Mutations in a nanobody designed against a Eubacteriales acylphosphatase

Target, an acylphosphatase from Eubacteriales: MKRYIINFTGKVQGVGFRYFCQMNALKYSLLGSAKNLDNGSVEVIVQGNLDDIKLFLKNVKKGNRFINIKDYSINEVPLDSTLKNFNITY

Starting nanobody (VHH, 122 residues): EVQLVESGGGVVQPGRSLRLSCAASGFTFSDYEMHWVRQAPGKGLEWIGNIEDDGSTDYNPSLKSLVTISRDDSTNTLYLQMNSLRAEDTAIYYCARYAGPEGSDDDSGYYWGKGTLVTVSS

The predicted pose of the binder on its target:
Amino acid sequence: MKRYIINFTGKVQGVGFRYFCQMNALKYSLLGSAKNLDNGSVEVIVQGNLDDIKLFLKNVKKGNRFINIKDYSINEVPLDSTLKNFNITY
Amino acid sequence: EVQLVESGGGVVQPGRSLRLSCAASGFTFSDYEMHWVRQAPGKGLEWIGNIEDDGSTDYNPSLKSLVTISRDDSTNTLYLQMNSLRAEDTAIYYCARYAGPEGSDDDSGYYWGKGTLVTVSS
Repeated sequence: MKRYIINFTGKVQGVGFRYFCQMNALKYSLLGSAKNLDNGSVEVIVQGNLDDIKLFLKNVKKGNRFINIKDYSINEVPLDSTLKNFNITY
Repeated sequence: EVQLVESGGGVVQPGRSLRLSCAASGFTFSDYEMHWVRQAPGKGLEWIGNIEDDGSTDYNPSLKSLVTISRDDSTNTLYLQMNSLRAEDTAIYYCARYAGPEGSDDDSGYYWGKGTLVTVSS
């Protein structure tokens, strides 16, 4: 079990990206959240099996015809045992 | 207006097969990837798989041997074939389409059908 904070930049706001992340988190049984930041980036928190997080990141980085990832940063953080789902936050 | 309507659910015996349909309208169906997701009673959502606009599929590894997703762009219909059904496959089955820019920050980001109930019982 690992937990990461990932900040995505690019064409990631106003294009449904947080919900794209939520569907991908569902695909890989990951917990966490996705939040639009004031600077135009999106903060994604994911918690789960490391191999599943790698697959999540691989698929999210592909984007789609509306989403374009320019760059991201990733930082490991302590586990949060209270998480029960993947939420869109504001 | 985007509409997704699932059908084909019902009561089936264990070991049997079932094909679900999702009728799509209000958008150019051939342009969009589609997803199947299910929710068993008292449980969270479980992703089944997707099919891209070019026909490429990807599946939940735990279900991959039991399900097949297909699409018919001439009839705007998405299909889910399920085989060797078990009691644990009892769930409401949903189809979903990514909303993109149409699904603003205040929306779910996906359009969802109302679901079709599959009950696997002897």

The site centered on a target helix bearing Tyr19, Phe20, Met23, Leu26 and Lys27, with two target loops nearby, one around Val15 and Gly16 and the other around Asn64, Arg65 and Phe66. In the starting model, the nanobody laid its framework residues Val37, Leu45, Trp47 and Trp112 against the helix, while Asp58 in CDR2 formed a salt bridge with target Lys27. CDR3 reached across the helix and both loops, and Tyr32 in CDR1 rested on target Arg65.

Residues are numbered sequentially along each chain, without an antibody numbering scheme. All structures and binding effects described here were predicted by computation, and none was measured at the bench. Each step mutated the parent, meaning the best design up to that point.

1. Tyr98Asp replaced a CDR3 tyrosine that hydrogen-bonded to the backbone of target Val15 and Gly16 and lay against target Gly16, Phe20, Asn64 and Phe66. The mutation was computed to be strongly favorable, and this variant became the parent. Asp98 hydrogen-bonded to target Asn64, and the nanobody shifted on the site. Its His35 now met target Met23, its Ala99 met target Gly16, and its Arg97 made a backbone hydrogen bond with target Tyr19. In exchange, binder Asp107 lost its bond to that tyrosine and binder Tyr110 left the methionine. The large ring, for all its contacts, may have kept the rest of the binder from seating well.

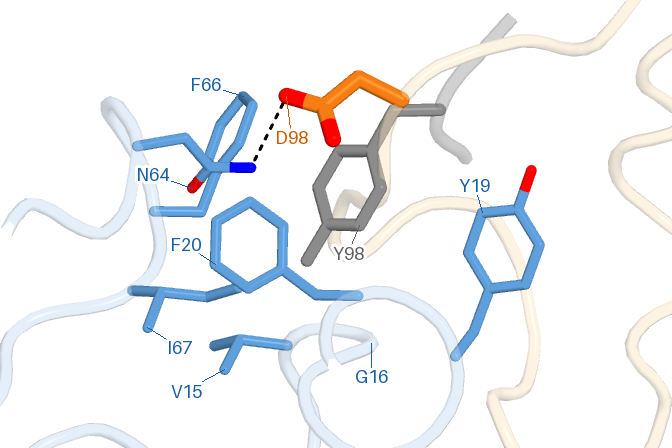
Tyr98Asp, with the old side chain in gray, the new one in orange, and target residues including Gly16, Phe20, Asn64 and Phe66 in blue. Only one of the repeated predictions is pictured each time, with dashes for its possible hydrogen bonds; the text follows the consensus of the predictions, so the two can differ.

2. Ser108Arg put a long, positive side chain at a CDR3 position where serine had no consistent contact with the target. The variant scored far below the parent. The model could not place it on the target with confidence, so there were no new contacts to interpret. Added bulk or charge may have disturbed this acidic stretch of the loop.

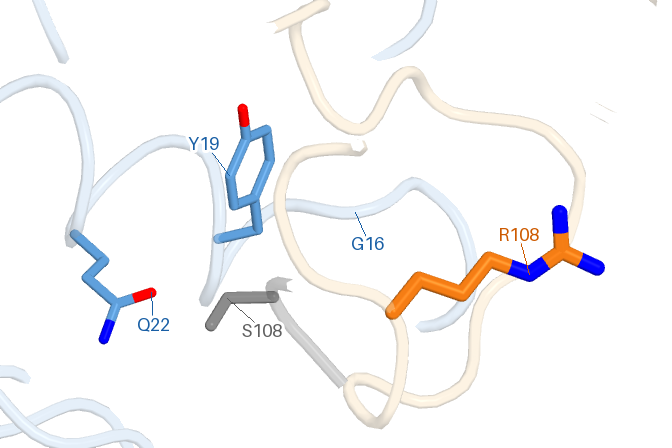
Ser108Arg, with the variant laid onto the parent's pose near target Gly16, Tyr19 and Gln22.

3. Pro101Leu exchanged the CDR3 proline that rested on target Phe66 for a larger, more flexible hydrophobic residue. Predicted affinity was much lower, and no reliable complex emerged. Leucine can usually pack against an aromatic ring, which suggests that proline supplied more than a nonpolar surface, perhaps a compact shape or a restraint on the backbone.

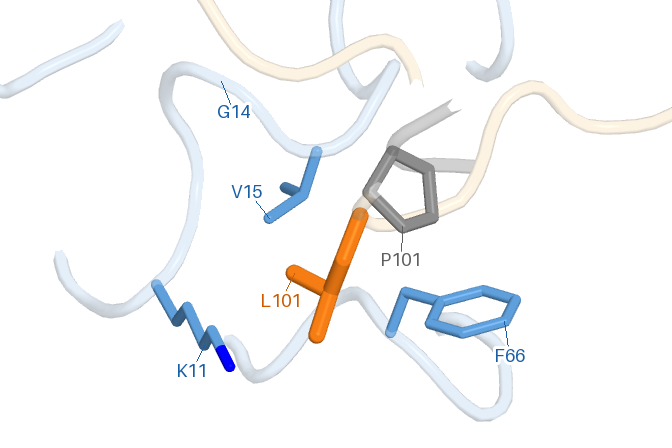
Pro101Leu beside target Gly14, Val15 and Phe66.

4. Pro101Glu placed an acidic residue at the same position, again removing the proline that lay against target Phe66. This was expected to hurt binding, though less severely than leucine. Glu101 still touched the phenylalanine. Elsewhere, binder Asp107 gained a salt bridge to target Arg18 and binder Tyr110 returned to target Met23, while binder Ala99 lost contact with target Gly16. The loop seems to have rearranged without its proline, at a cost that the added contacts did not repay.

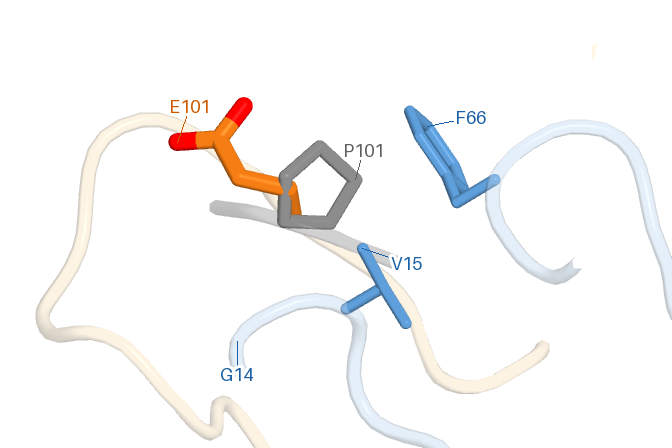
Pro101Glu with target Gly14, Val15 and Phe66.

5. Ala99Pro altered a CDR3 alanine that was tucked against target Gly16, Tyr19 and Phe20 and made a backbone hydrogen bond with target Asn64. By the model, the variant was far less likely to bind, and its position on the target was uncertain. Proline removes the backbone NH and restricts the shape of the chain, either of which could spoil such a close fit.

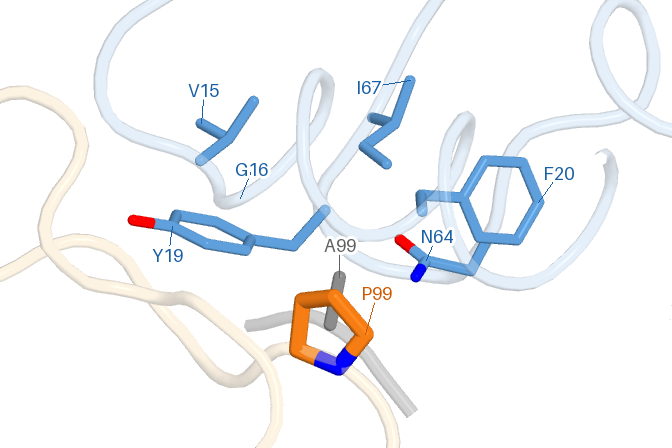
Ala99Pro among target Gly16, Tyr19, Phe20 and Asn64.

6. Ser108Asp introduced a negative charge in place of the CDR3 serine that had no lasting target contact. It was computed to be unfavorable. Asp108 only grazed target Arg18, without forming a salt bridge. Since both charges did worse than serine, the loop may prefer a small, neutral residue here.

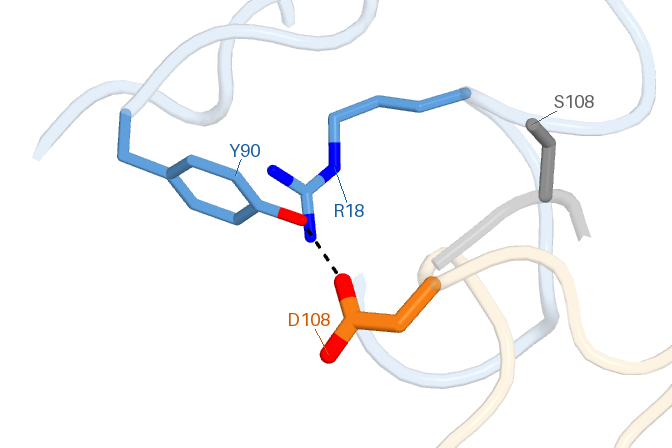
Ser108Asp, with the parent laid onto the variant's pose near target Arg18 and Tyr90.

7. Tyr111Leu removed an aromatic ring at the end of CDR3 that leaned on target Tyr19. Predicted affinity fell sharply. Leu111 made no persistent contact, and target Tyr19 also lost its backbone hydrogen bond with binder Arg97 and its packing with binder Ala99. A new salt bridge from binder Asp107 to target Arg18 did not compensate. The binder's ring probably helped hold the target tyrosine where the rest of CDR3 could reach it.

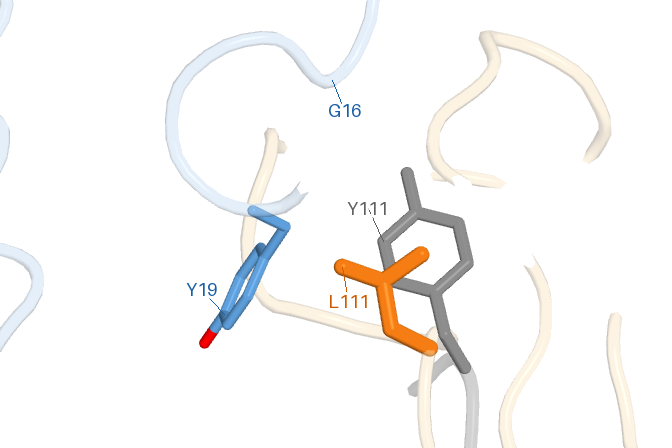
Tyr111Leu next to target Gly16 and Tyr19.

8. His35Ile replaced the CDR1 histidine that touched target Met23 with a branched aliphatic residue. The design scored far below the parent. Ile35 still touched the methionine, and no other contacts were gained or lost, so the contacts do not explain the drop.

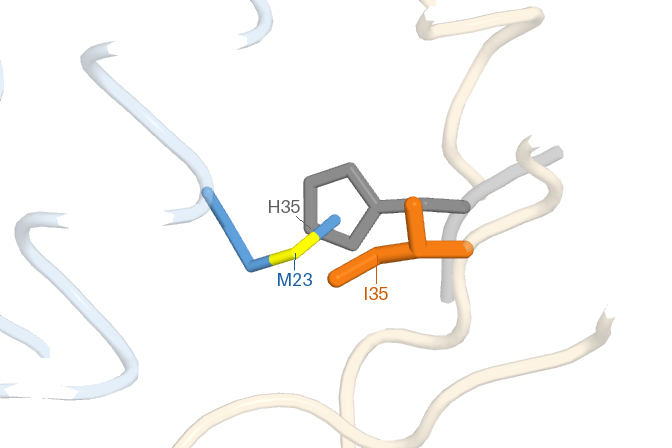
His35Ile facing target Met23.

9. Gly100Ser added a small polar side chain where CDR3 brushed target Val15, Gly16 and Phe66. The mutation was computed to be strongly unfavorable, and the model found no convincing way to dock the variant. Glycine allows close approaches and backbone angles that are difficult for other residues, and the loop may have depended on either property.

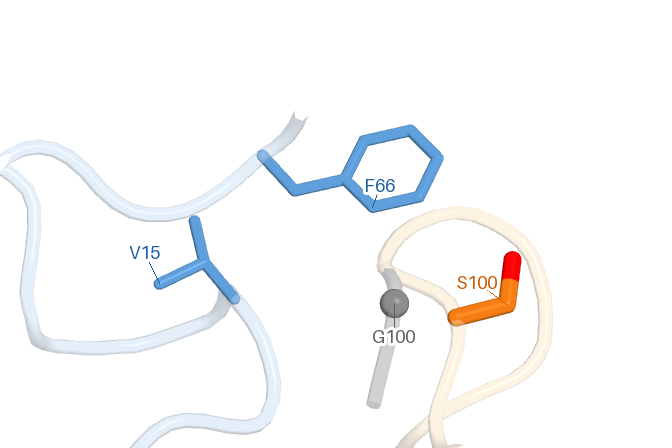
Gly100Ser near target Val15 and Phe66.

10. Asp106Ser took away a CDR3 aspartate that formed a salt bridge with target Arg18 and met target Tyr90 through packing and a backbone hydrogen bond. Predicted affinity was essentially unchanged, and the parent was kept. Ser106 made only glancing contact with target Gly14 and Arg18, and binder Ala99 lost its packing with target Tyr19. In this parent the salt bridge apparently brought little net benefit, as often happens when charges can interact with water instead.

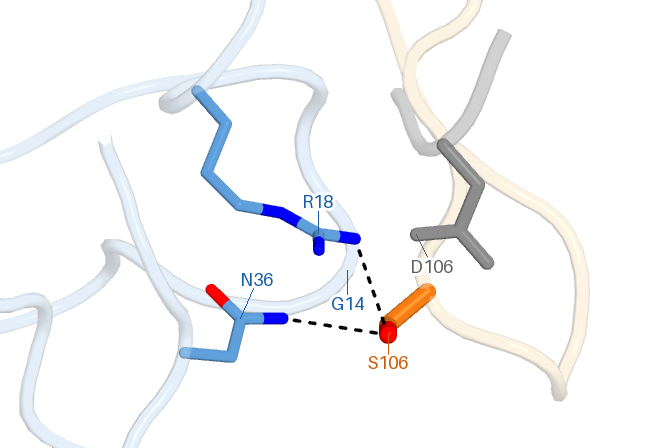
Asp106Ser, with the parent laid onto the variant's pose near target Gly14, Arg18 and Asn36.

11. Ala96Met lengthened a side chain at the base of CDR3 that was only just in contact with target Tyr19 and Met23. The change was expected to hurt binding badly, and it yielded no trustworthy complex. A light contact need not imply an empty pocket, and methionine may have crowded either the target helix or the nanobody's own fold.

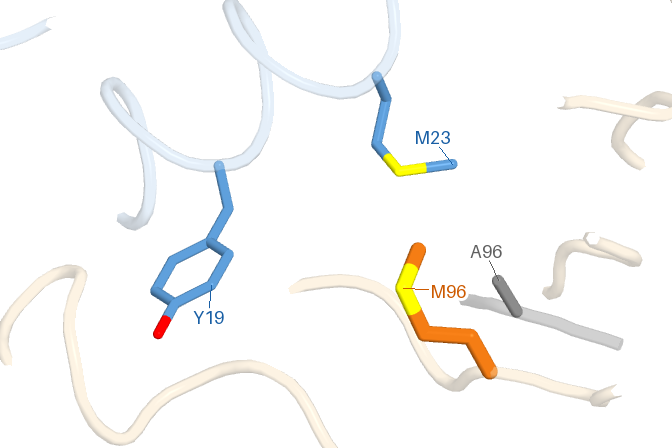
Ala96Met opposite target Tyr19 and Met23.

12. Ala99Leu enlarged the CDR3 alanine that sat against target Gly16, Tyr19 and Phe20, with its backbone hydrogen bond to target Asn64. The model rated this variant much less likely to bind and could not settle on a placement. Unlike proline, leucine keeps the backbone NH, so lack of room is the simplest inference that covers both substitutions.

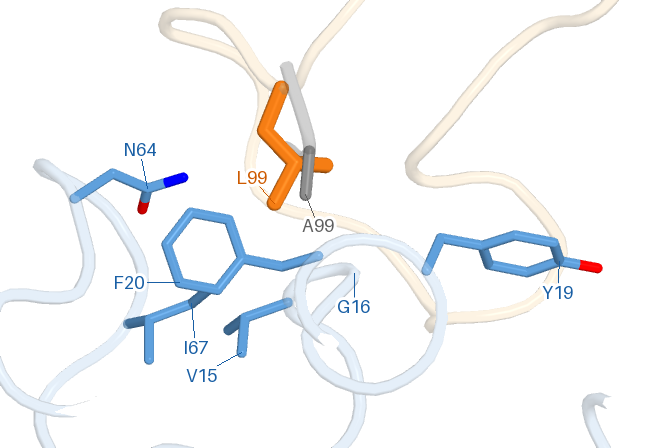
Ala99Leu among target Gly16, Tyr19, Phe20 and Asn64.

13. Gly100Ala added just a methyl group to the CDR3 glycine that skimmed target Val15, Gly16 and Phe66. It scored far below the parent, with no dependable binding geometry. Alanine and serine thus fared alike, which points to the loss of glycine itself as the likely cause, more than to serine's polarity.

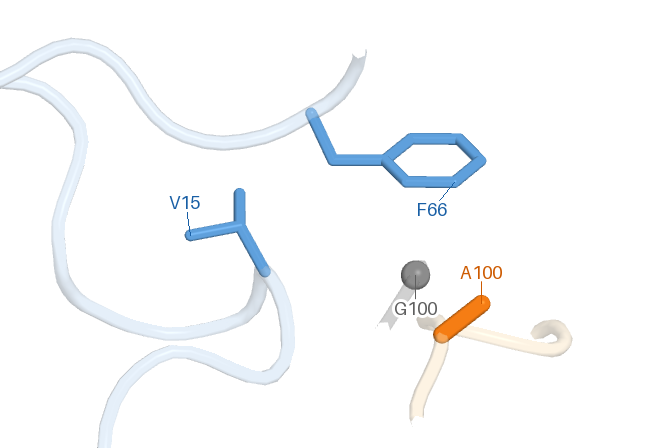
Gly100Ala near target Val15 and Phe66.

14. Asp98Arg reversed the charge and extended the reach of the CDR3 residue that hydrogen-bonded to target Asn64. Predicted affinity was far lower, and the complex was too uncertain to read. Arginine and tyrosine both did much worse than aspartate here, consistent with a preference for a short side chain. Repulsion from nearby target Arg65 may have added to the cost.

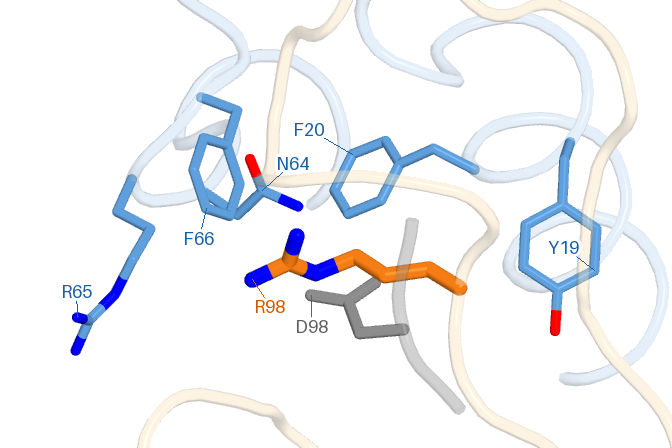
Asp98Arg, with the variant laid onto the parent's pose near target Phe20, Asn64, Arg65 and Phe66.

15. Asn50Trp put a large aromatic side chain in CDR2, where asparagine had only a marginal contact with target Lys27. The computed effect was strongly unfavorable. No well-defined complex was obtained, but one plausible reading is that the indole was too bulky to let this face of the nanobody lie against the helix.

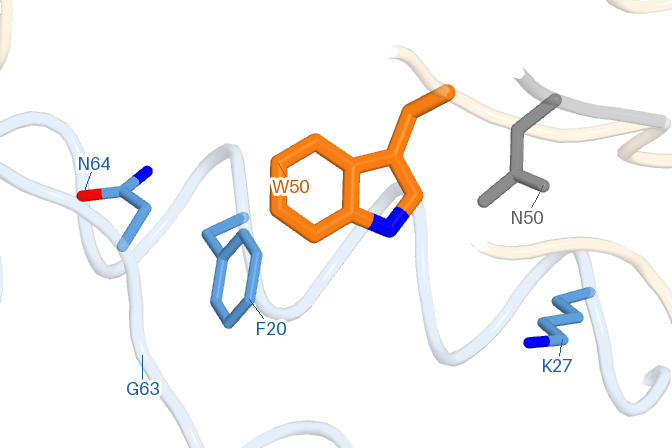
Asn50Trp with target Phe20, Lys27, Gly63 and Asn64.

16. Tyr32Phe removed the hydroxyl from a CDR1 tyrosine that, in the parent, lay against target Phe66. The variant scored above the parent and took its place, carrying Tyr98Asp/Tyr32Phe forward. Phe32 kept the contact with target Phe66, so no change of partner explains the gain. A plain ring may suit this nonpolar neighbor better, since it has no hydroxyl to strip of water.

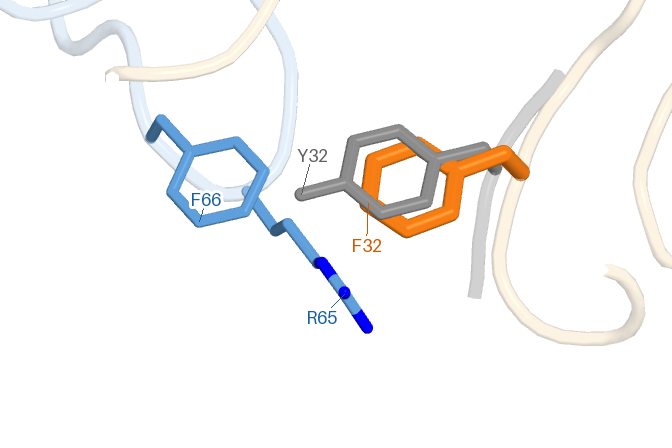
Tyr32Phe beside target Arg65 and Phe66.

17. Arg97His changed the CDR3 residue that made a backbone hydrogen bond with target Tyr19. By the model, binding became much less likely, and no credible arrangement of the two proteins was found. A backbone contact does not in itself require arginine, so the side chain may have mattered within the nanobody, perhaps by bracing the base of CDR3.

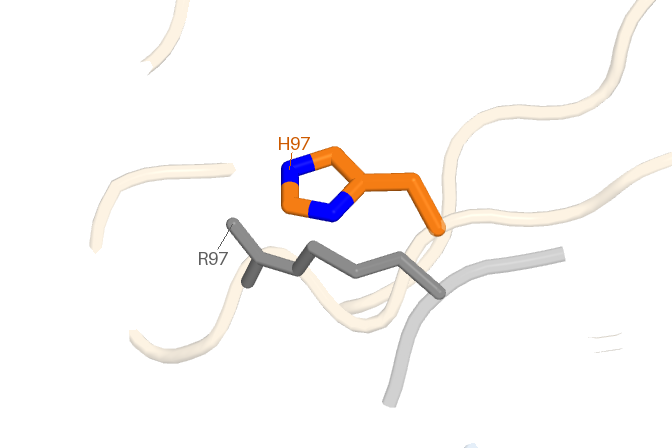
Arg97His, with no target residue close enough to be drawn.

18. Asp106Asn swapped a CDR3 carboxylate for a neutral amide of similar size. In the current parent, Asp106 lay against target Gly16 and Arg18, hydrogen-bonded to their backbones and formed a salt bridge with the arginine. The mutation was computed to be highly unfavorable. Asn106 touched target Ile88 instead, and binder Trp112 lost contact with target Leu26. A carboxylate suits the exposed backbone NH groups at the start of a helix, which may explain the loss. Serine had been tolerated in step 10, but in a parent where the aspartate sat differently, so the cost could reflect either this setting or something particular to asparagine.

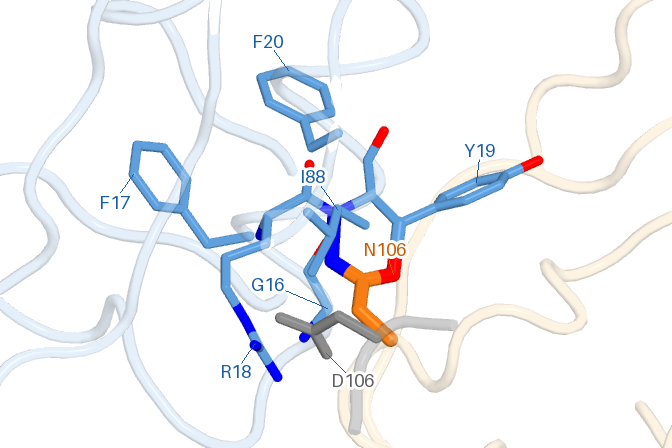
Asp106Asn with target residues including Gly16, Arg18 and Ile88.

19. Phe32Glu replaced the CDR1 ring that rested on target Phe66 with an acidic side chain. Predicted affinity was lower, and phenylalanine was retained. Glu32 formed a salt bridge with target Arg65, binder Leu45 gained a backbone hydrogen bond with target Asn85, and binder Tyr111 reached target Gly16. However, binder Arg97 and Asp98 lost their hydrogen bonds to target Tyr19 and Asn64, respectively, and binder Ala99 left target Gly16. The new charge pair was probably worth less than the aromatic packing and the CDR3 contacts given up for it.

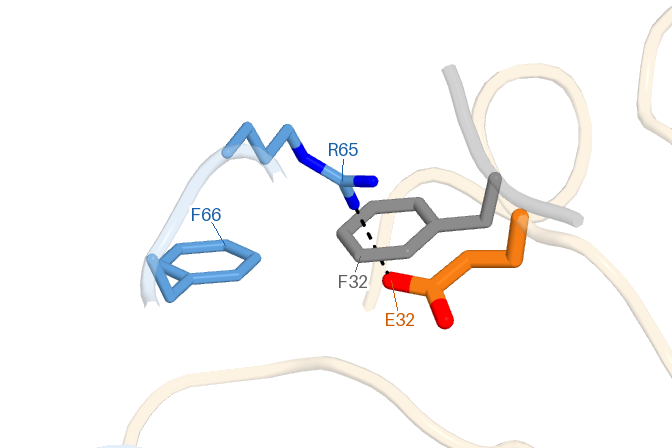
Phe32Glu beside target Arg65 and Phe66.

The best design overall was Tyr32Phe/Tyr98Asp. It scored far above the starting nanobody, and its interface was predicted with moderate confidence.

Final sequence: EVQLVESGGGVVQPGRSLRLSCAASGFTFSDFEMHWVRQAPGKGLEWIGNIEDDGSTDYNPSLKSLVTISRDDSTNTLYLQMNSLRAEDTAIYYCARDAGPEGSDDDSGYYWGKGTLVTVSS

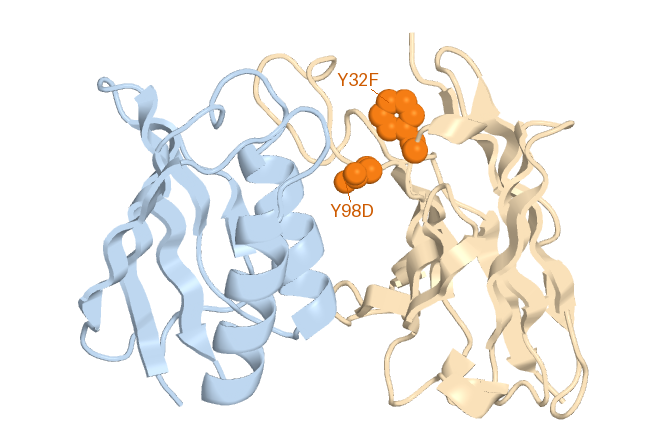
The whole final complex, with the target in pale blue, the nanobody in pale orange, and the side chains from Tyr32Phe/Tyr98Asp as orange spheres.

Against this target, the predictions favored a compact CDR3 segment fitted between the helix and the neighboring loops. On the binder, that meant a short hydrogen-bond acceptor, Asp98, facing target Asn64; a small Ala99 against target Gly16, Tyr19 and Phe20; no side chain at Gly100; and Pro101 on target Phe66. Aromatic binder residues were preferred opposite the target's rings, with Phe32 on target Phe66 and Tyr111 on target Tyr19. The model also favored keeping binder Arg97 at the base of CDR3 and binder His35 against target Met23.

In the final model, the nanobody's hydrophobic Val37, Leu45, Trp47 and Trp112 covered the helix around target Met23 and Leu26, and its Asp31, Asp58 and Asp106 paired with target Arg65, Lys27 and Arg18, respectively. Of these binder residues only Asp106 was varied, and neither replacement improved on it. The predictions argued against added bulk at binder positions 50, 96, 99 and 100, large side chains at 98, charged residues at 108, and trading a close fit in the center of the site for a new salt bridge at its edge.